A minibinder for the iron donor protein CyaY

The target is the iron donor protein CyaY from Myxococcia.

Target sequence: MEEKVYRQLVDQAFARIDAAFEDADPDLAESALSQGTLTVTFNNRLRLIISPQTPVRQIWVAFRDRAWHLDHQADTGSWVDDRGQGVELYRLVEQLAHEQAGLQIRV

Starting binder, 86 residues: METVREKIENNPDLLQALFMVLLAMGYLEFDPKKKYTADDILDTIVDMSEEQIEKAMDFIKENFGEYLGFDDETLELLLEYKRENQ

The predicted pose of the binder on its target:
């Protein structure tokens, strides 16, 4: 995958996630982008960290004691973990927002 | 011999993993207007307990270690840095 194409796909993914929190109650969760890293802060003070990893063309996600390495799936437009556990980026964000803040969002 | 600062500065993926993990665990403060560097990582390490450093590095090793070339030498260098800069 060309680096410019990868960066465009990452920008689209991050914009999509950021937009989902823009419509949400900011007292429950807020997203912010800094230095290419997207951080979602929940009202319990836990943070979801989403970052590009350009050399491997992945998105890396960290939350508490968990981490995921996500590959882009061109046929679905999704980002799926490389460990075969079926974890998908947008569903993970929805799940964590609900679990941590009681927030019902659609990414 | 490579210092821990040089290890972090010469390996952007390690810097990124440290940044992500220290933010997620709450040891590094999030400021969307701040530009984070190796100095920010090392200052955070100095303020952490050795147990906290070991726990964070175990997490990196388990989740990112083979990709990053992370090893016990890097942990020892971080602990040495903390002890020398308190």
């Amino acid at each position: 995958m060309e680096e410019k194409v990868y960066r465009q796909l990452v920008d689209q993914a991050f914009a999509r996630i950021d937009a989902a929190f823009e419509d949400a109650d900011p007292d429950l969760a807020e997203s912010a982008l800094s230095q290419g890293t997207l951080t979602v802060t929940f009202n319990n003070r836990l943070r979801l960290i989403i970052s590009p990893q350009t050399p491997v063309r992945q998105i890396w996600v960290a939350f508490r004691d968990r981490a995921w390495h996500l590959d882009h799936q061109a046929d679905t437009g999704s980002w799926v973990d490389d460990r075969g556990q079926g974890v998908e980026l947008y569903r993970l964000v929805e799940q964590l927002a609900h679990e941590q803040a009681g927030l019902q969002i659609r990414v | 011999m490579e210092t821990v600062r040089e290890k972090i500065e010469n390996n952007p993926d390690l810097l990124q993993a440290l940044f992500m993990v220290l933010l997620a665990m709450g040891y590094l403060e999030f400021d969307p207007k701040k530009k984070y560097t190796a100095d920010d990582i090392l200052d955070t390490i100095v303020d952490m307990s050795e147990e906290q450093i070991e726990k964070a590095m175990d997490f990196i090793k388990e989740n990112f270690g083979e990709y990053l070339g992370f090893d016990d030498e890097t942990l020892e260098l971080l602990l040495e840095y903390k002890r020398e800069n308190q």

Structures and binding outcomes alike are predictions, with no experimental measurements behind them.

The starting binder lies across the target's β-strands. Its helix 2 sets Met20 against target Ile49, Ser51, Trp60 and Val61. A binder loop carrying Phe30 and Pro32 covers target Ala32, Ser34 and Thr39, while helix 4 brings aromatic side chains to target Trp60, Ala67 and His69. Every mutation is in the binder, and each variant is compared with the baseline, the best design so far.

Problem 1. Binder Gln16, in helix 2, hydrogen-bonds to target Thr37 and Ser51. Is Gln16→Asn bad news for binding? Solution. No, it is predicted to be neither good nor bad. The shorter amide still reaches Ser51, so the bond to Thr37 seems dispensable. The baseline stays.

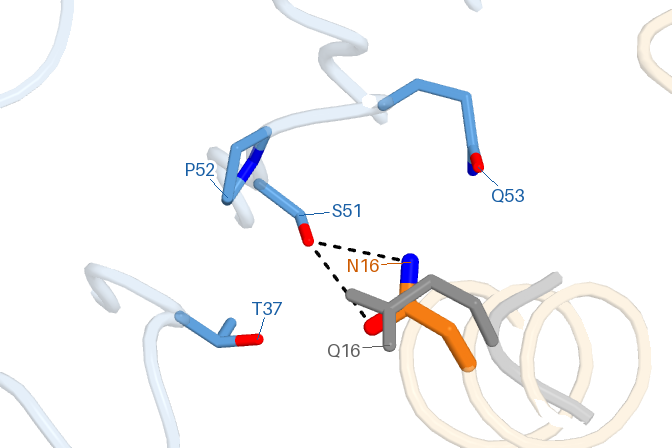
Gln16→Asn near target Thr37, Ser51, Pro52 and Gln53, with the old side chain gray, the new one orange and target residues blue. Only one of the repeated predictions is pictured each time, with dashes for its possible hydrogen bonds; the description keeps to bonds found in a majority of the models.

Problem 2. Binder Leu23, in helix 2, rests against target Ile49 and bonds through its backbone to target Arg47. Binder Lys35, in a loop, touches target Gln35. How do Leu23→Ile and Lys35→Leu change affinity? Solution. They probably leave it unchanged, and neither is kept. Ile23 retains the old contacts and also leans on Arg47, while Leu35 still meets Gln35. Similar nonpolar bulk apparently serves at position 23.

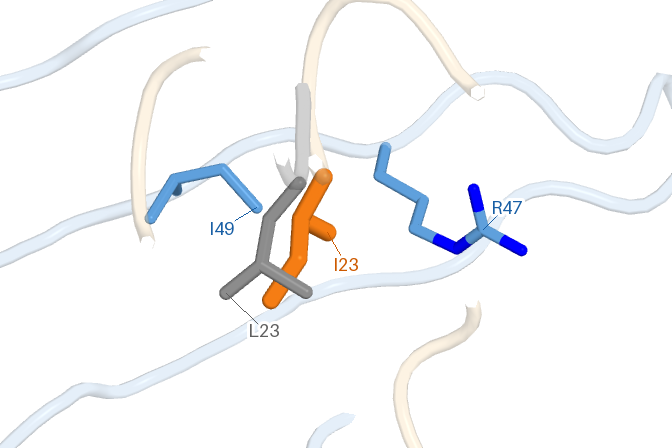
Leu23→Ile beside target Arg47 and Ile49.

Problem 3. Binder Leu68, in helix 4, only grazes target Trp60. Does Leu68→Tyr strengthen or weaken the complex? Solution. It is predicted to do neither, so Leu68 stays. The larger ring reaches target Pro55, but this contact seems to add little.

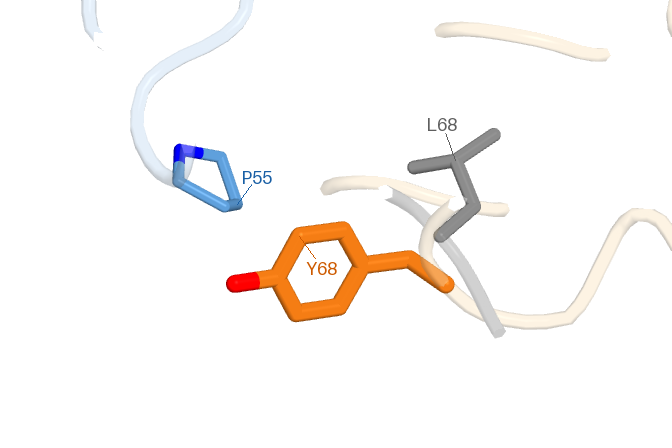
Leu68→Tyr near target Pro55, with the old binder laid onto the new pose.

Problem 4. Binder Gln16 bonds to target Thr37 and Ser51. Binder Tyr36, in a loop, lies against target Gln35 and bonds to it through the backbone. Do Gln16→Leu and Tyr36→Lys make a weaker binder? Solution. No, predicted binding is about the same, and the baseline holds. Leu16 merely brushes target Ser51 and Gln53, while Lys36 keeps the backbone bond. Neither the original amide nor the ring appears essential here.

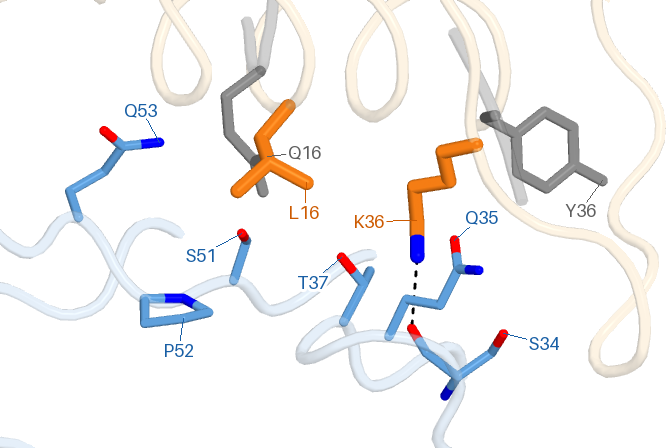
Gln16→Leu and Tyr36→Lys, with target Ser34, Gln35, Thr37, Ser51, Pro52 and Gln53.

Problem 5. Binder Lys35 touches Gln35 in a target loop. True or false: Lys35→Leu alone would cost some binding. Solution. False; predicted binding is retained, with no gain to carry forward. Leucine makes the same contact, suggesting that lysine's charge matters little there.

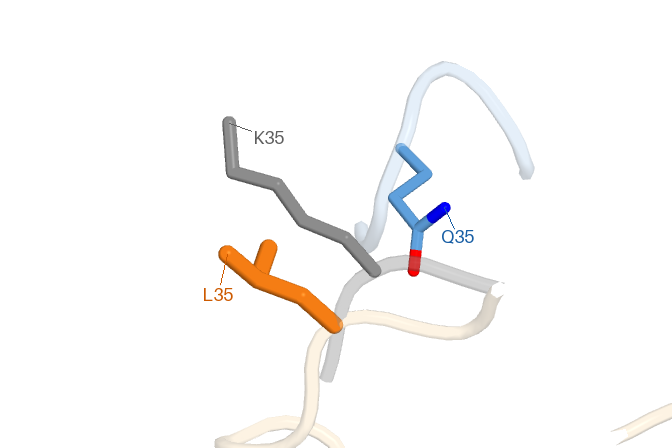
Lys35→Leu beside target Gln35.

Problem 6. Binder Tyr36 contacts target Gln35, and binder Phe64, in helix 4, nestles against target Trp60, Ala67 and His69. Do Tyr36→Glu and Phe64→Arg compromise binding relative to the baseline? Solution. Yes, severely by prediction, and both are dropped. The variant has no reliable pose from which to read contacts. A charge on this largely nonpolar patch makes Arg64 the likelier culprit, especially as position 36 tolerated lysine, but neither mutation is tested alone.

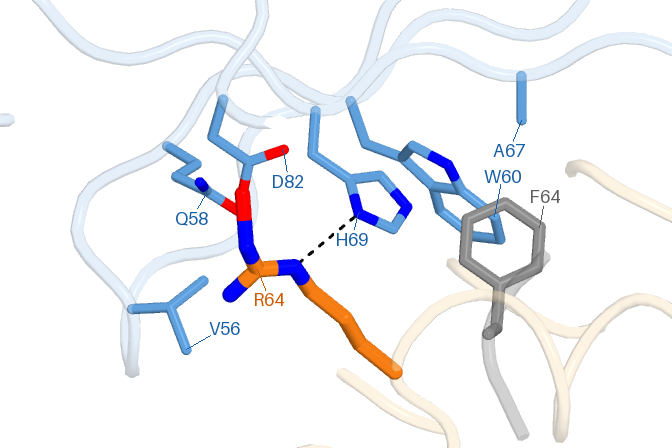
Phe64→Arg, with target residues including Trp60, Ala67 and His69.

Problem 7. Binder Ala24, in helix 2, sits against target Ala62. Is Ala24→Gln bad news for the complex? Solution. No, the prediction is about neutral, so Ala24 remains. Glutamine reaches target Ile49, Phe63 and Arg64 and bonds to the Arg64 backbone. Losses elsewhere, including the bond from binder Pro32's backbone to target Ser34, may offset these gains.

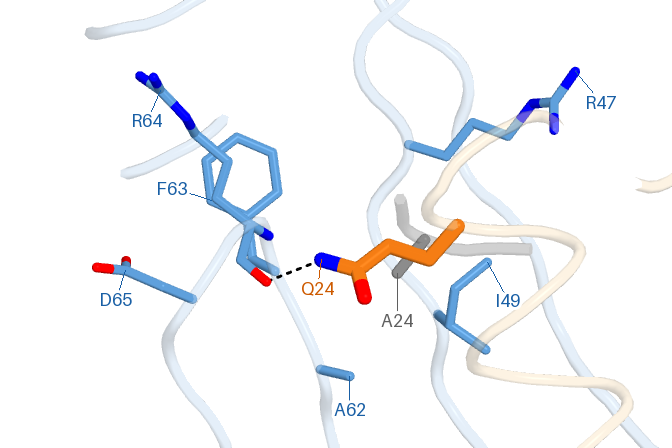
Ala24→Gln, with target residues including Ile49, Ala62, Phe63 and Arg64.

Problem 8. Binder Phe19, in helix 2, covers target Thr37. How does Phe19→Val change affinity? Solution. It probably leaves it unchanged, and the baseline stays. Valine makes no lasting target contact, which suggests that the ring contributes little.

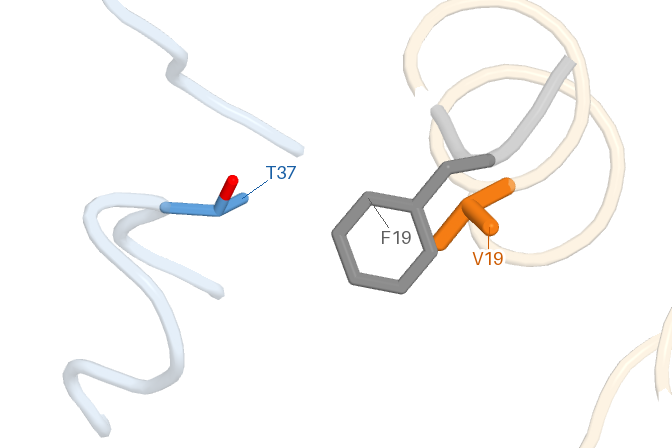
Phe19→Val near target Thr37.

Problem 9. Binder Leu23 contacts target Arg47 and Ile49, and binder Tyr67, in helix 4, lies against target Val56 and Trp60. Do Leu23→Asp and Tyr67→Trp strengthen or weaken the complex? Solution. They are predicted to weaken it and are discarded. The modelled pose is too uncertain to give contacts. A carboxylate may suit Ile49 poorly, or tryptophan may be too bulky; their effects cannot be separated.

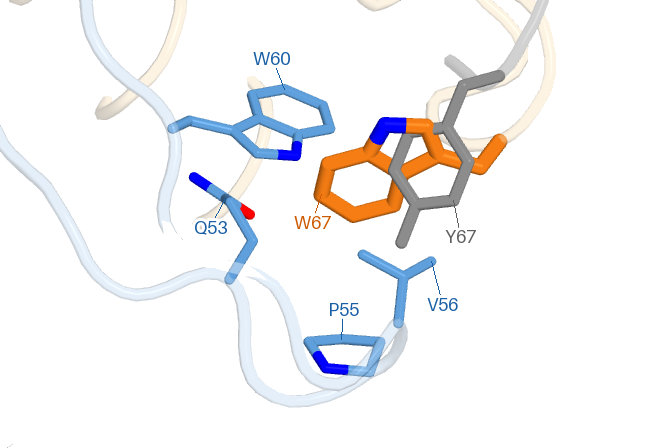
Tyr67→Trp, with target Gln53, Pro55, Val56 and Trp60.

Problem 10. In helix 4, binder Phe59 lies along target Asp65, Arg66 and Ala67, while binder Glu62 has no steady partner on the target. Do Phe59→His and Glu62→Lys make a weaker binder? Solution. No, a stronger one is predicted, and this variant becomes the baseline. Of the old partners His59 keeps only Asp65, and Lys62 forms no lasting contact. Binder Tyr67 gains contact with target His69 and a hydrogen bond to target Asp82, though neutral variants show these too. A polar ring may suit the Asp65 loop better, but this variant cannot divide the credit.

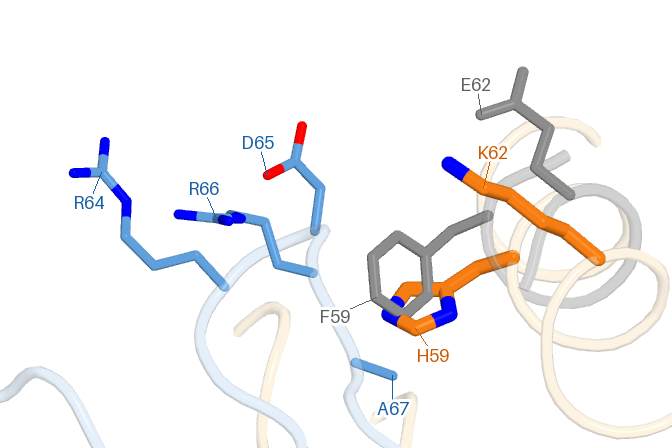
Phe59→His and Glu62→Lys, with target Arg64, Asp65, Arg66 and Ala67.

Problem 11. In this baseline, binder Gln16 bonds to target Ser51, and binder Lys34, in a loop, skims target Ser34 and Gln35. True or false: Gln16→Thr with Lys34→Tyr would cost some binding. Solution. True, the predicted loss is large, and both are rejected. Thr16 loses the bond and only brushes target Gln53, while Tyr34 stays as marginal as lysine. Leucine also lost that bond without apparent harm, so contacts alone do not explain this. Threonine's branched side chain may sit poorly in the helix, though Tyr34 could share the blame.

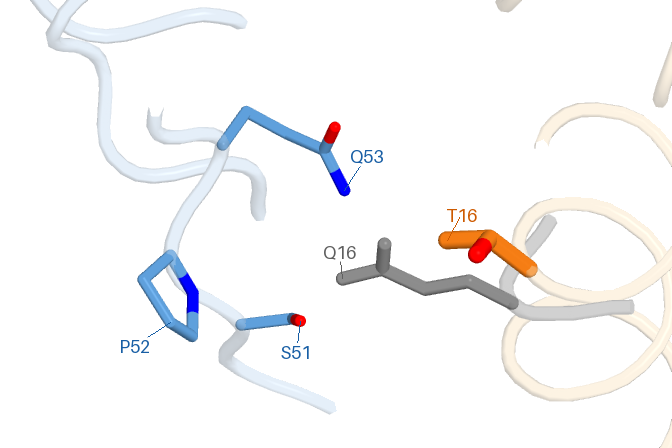
Gln16→Thr near target Ser51, Pro52 and Gln53.

Problem 12. Binder Gln16 still bonds to target Ser51. Does Gln16→Lys compromise binding relative to the baseline? Solution. No, it is a large predicted improvement and joins His59 and Lys62 in the new baseline. Lys16 hydrogen-bonds to target Gln53 and the backbone of target Pro52. Its long, flexible chain probably places a charged donor among acceptors that the other residues tried here serve less well.

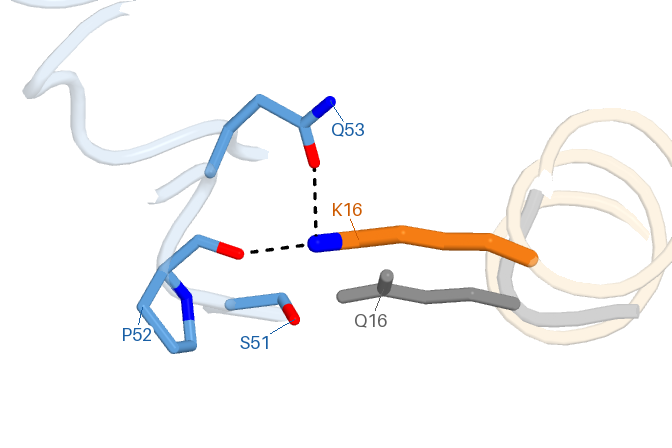
Gln16→Lys near target Ser51, Pro52 and Gln53.

Problem 13. Binder Lys16 bonds to target Gln53 and the Pro52 backbone. Is Lys16→Thr bad news for binding? Solution. Yes, very bad news in the prediction, so Lys16 stays. Threonine makes only glancing contact with Gln53. It is probably too short to replace lysine's bonds, and this time no second mutation clouds the result.

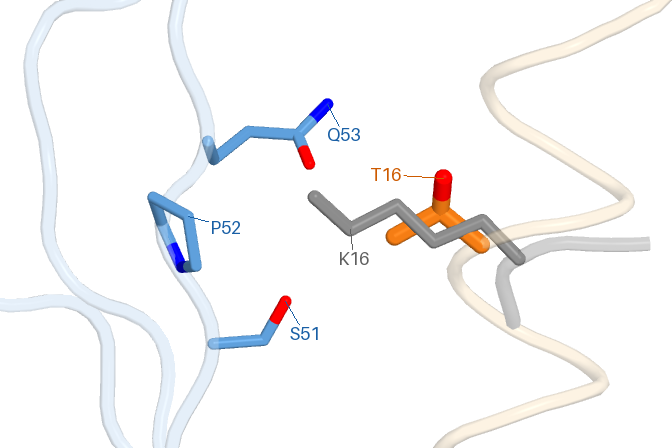
Lys16→Thr near target Ser51, Pro52 and Gln53.

Problem 14. Binder His59 touches target Asp65 and, in this baseline, bonds to the backbone of target Arg64. How does His59→Phe change affinity? Solution. It probably lowers it sharply, so His59 stays. Phenylalanine regains contact with target Arg66 and Ala67 but cannot make the hydrogen bond, and binder Lys16 loses its bond to target Gln53. With binder Lys62 still present, the result shows that histidine matters in its own right, plausibly because this target loop favors a polar partner over broader packing.

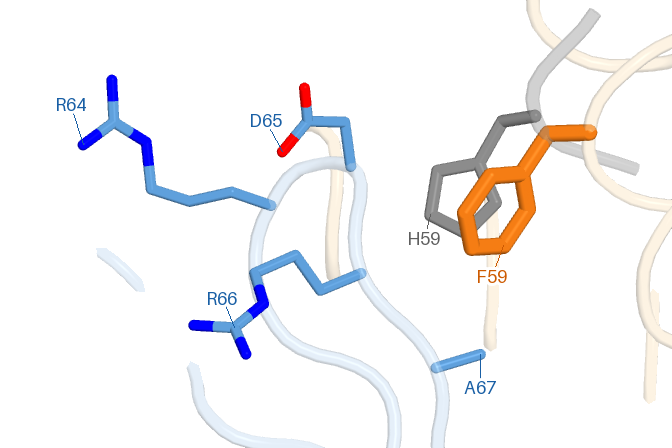
His59→Phe, with target Arg64, Asp65, Arg66 and Ala67.

Problem 15. Binder Asn63, in helix 4, bonds to the backbone of target Asp65, touches target Ala67 and bonds through its own backbone to target His69. Does Asn63→Asp strengthen or weaken the complex? Solution. It is predicted to weaken it greatly and is not kept. Asp63 gains a salt bridge with target Arg83 but loses the Asp65 bond, and binder Tyr67 loses some contact with target Asp82 and Arg83. The likely trouble is that aspartate lacks the amide's donor and brings negative charge near an acidic residue.

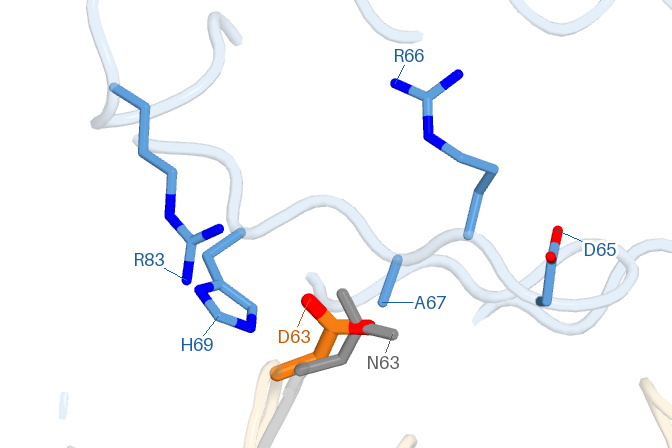
Asn63→Asp, with target Asp65, Arg66, Ala67, His69 and Arg83.

Problem 16. Binder His59 and Asn63 bond to the target backbone at Arg64 and Asp65, respectively. Do His59→Phe and Asn63→Asp together make a weaker binder? Solution. Yes, a weaker one is predicted, and the baseline holds. Both bonds vanish, and Phe59's wider contact and Asp63's salt bridge to target Arg83 apparently fail to compensate. The loss is milder than with either mutation alone, which the contacts do not clearly explain.

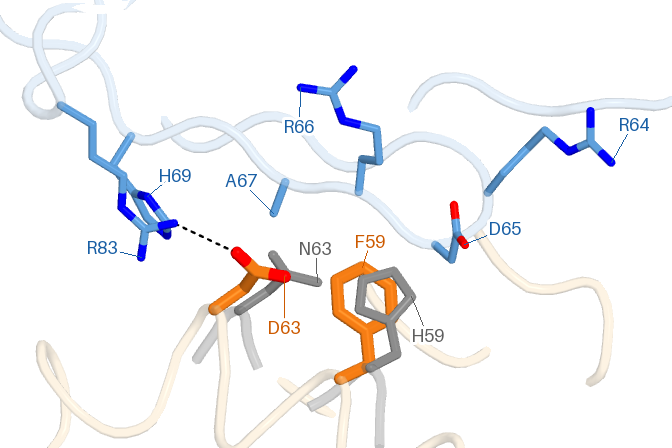
His59→Phe and Asn63→Asp, with target residues including Arg64, Asp65, His69 and Arg83.

Problem 17. Binder Asn11 sits in a loop and has no lasting target contact. True or false: Asn11→Asp would cost some binding. Solution. True, much predicted binding is lost, so Asn11 stays. Asp11 also stays clear of the target, yet binder Tyr67 loses contacts with target Asp82 and Arg83, and binder Leu68 leaves target Trp60. The added charge may act indirectly, but no direct contact accounts for the result.

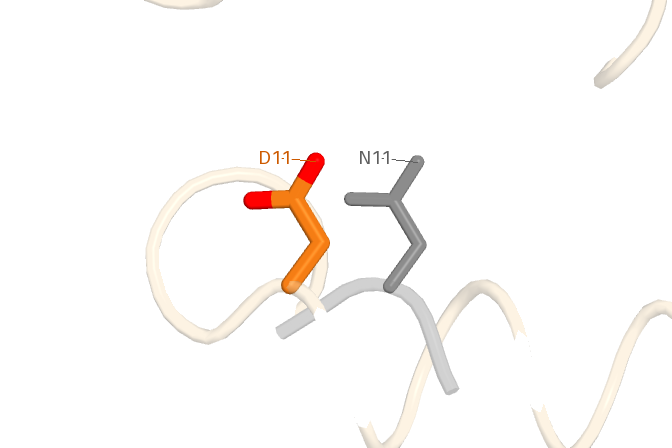
Asn11→Asp, with no target residue close enough to be drawn.

The best design is variant 12, carrying Gln16→Lys, Phe59→His and Glu62→Lys. It is predicted to bind far better than the start, and its interface is modelled with confidence.

Final sequence: METVREKIENNPDLLKALFMVLLAMGYLEFDPKKKYTADDILDTIVDMSEEQIEKAMDHIKKNFGEYLGFDDETLELLLEYKRENQ

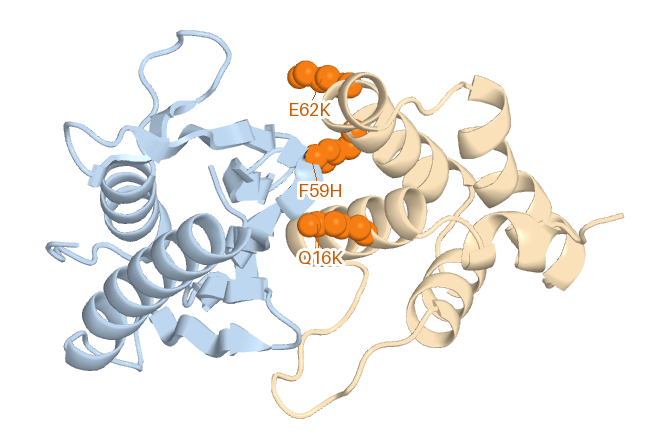
The final complex, with the target pale blue, the binder pale orange and side chains that differ from the start as orange spheres.

Against this target, the predictions favor a nonpolar center flanked by well-placed polar groups. Binder Met20, Leu23 and Phe64 cover the strand surface around target Ile49, Trp60 and Ala67, while Tyr67 links target Trp60 and His69 to Asp82 and Arg83. Met20 is never varied, so its role rests on the structure alone.

The clearest preferences are for a long, positively charged donor at binder position 16, facing target Pro52 and Gln53, and for histidine at 59 and a neutral amide at 63, facing the backbone of target Arg64 and Asp65. Lys62 is carried along without a test of its own. Binder positions 19, 24, 35 and 68 tolerate the substitutions tried but gain nothing from them.

The predictions argue against threonine at 16, phenylalanine at 59, and aspartate at 63 or 11. Charges at 23 or 64, glutamate at 36, tyrosine at 34 and tryptophan at 67 are suspect, though each appears only in a paired mutation. Extra contacts, even a salt bridge, do not by themselves improve predicted binding.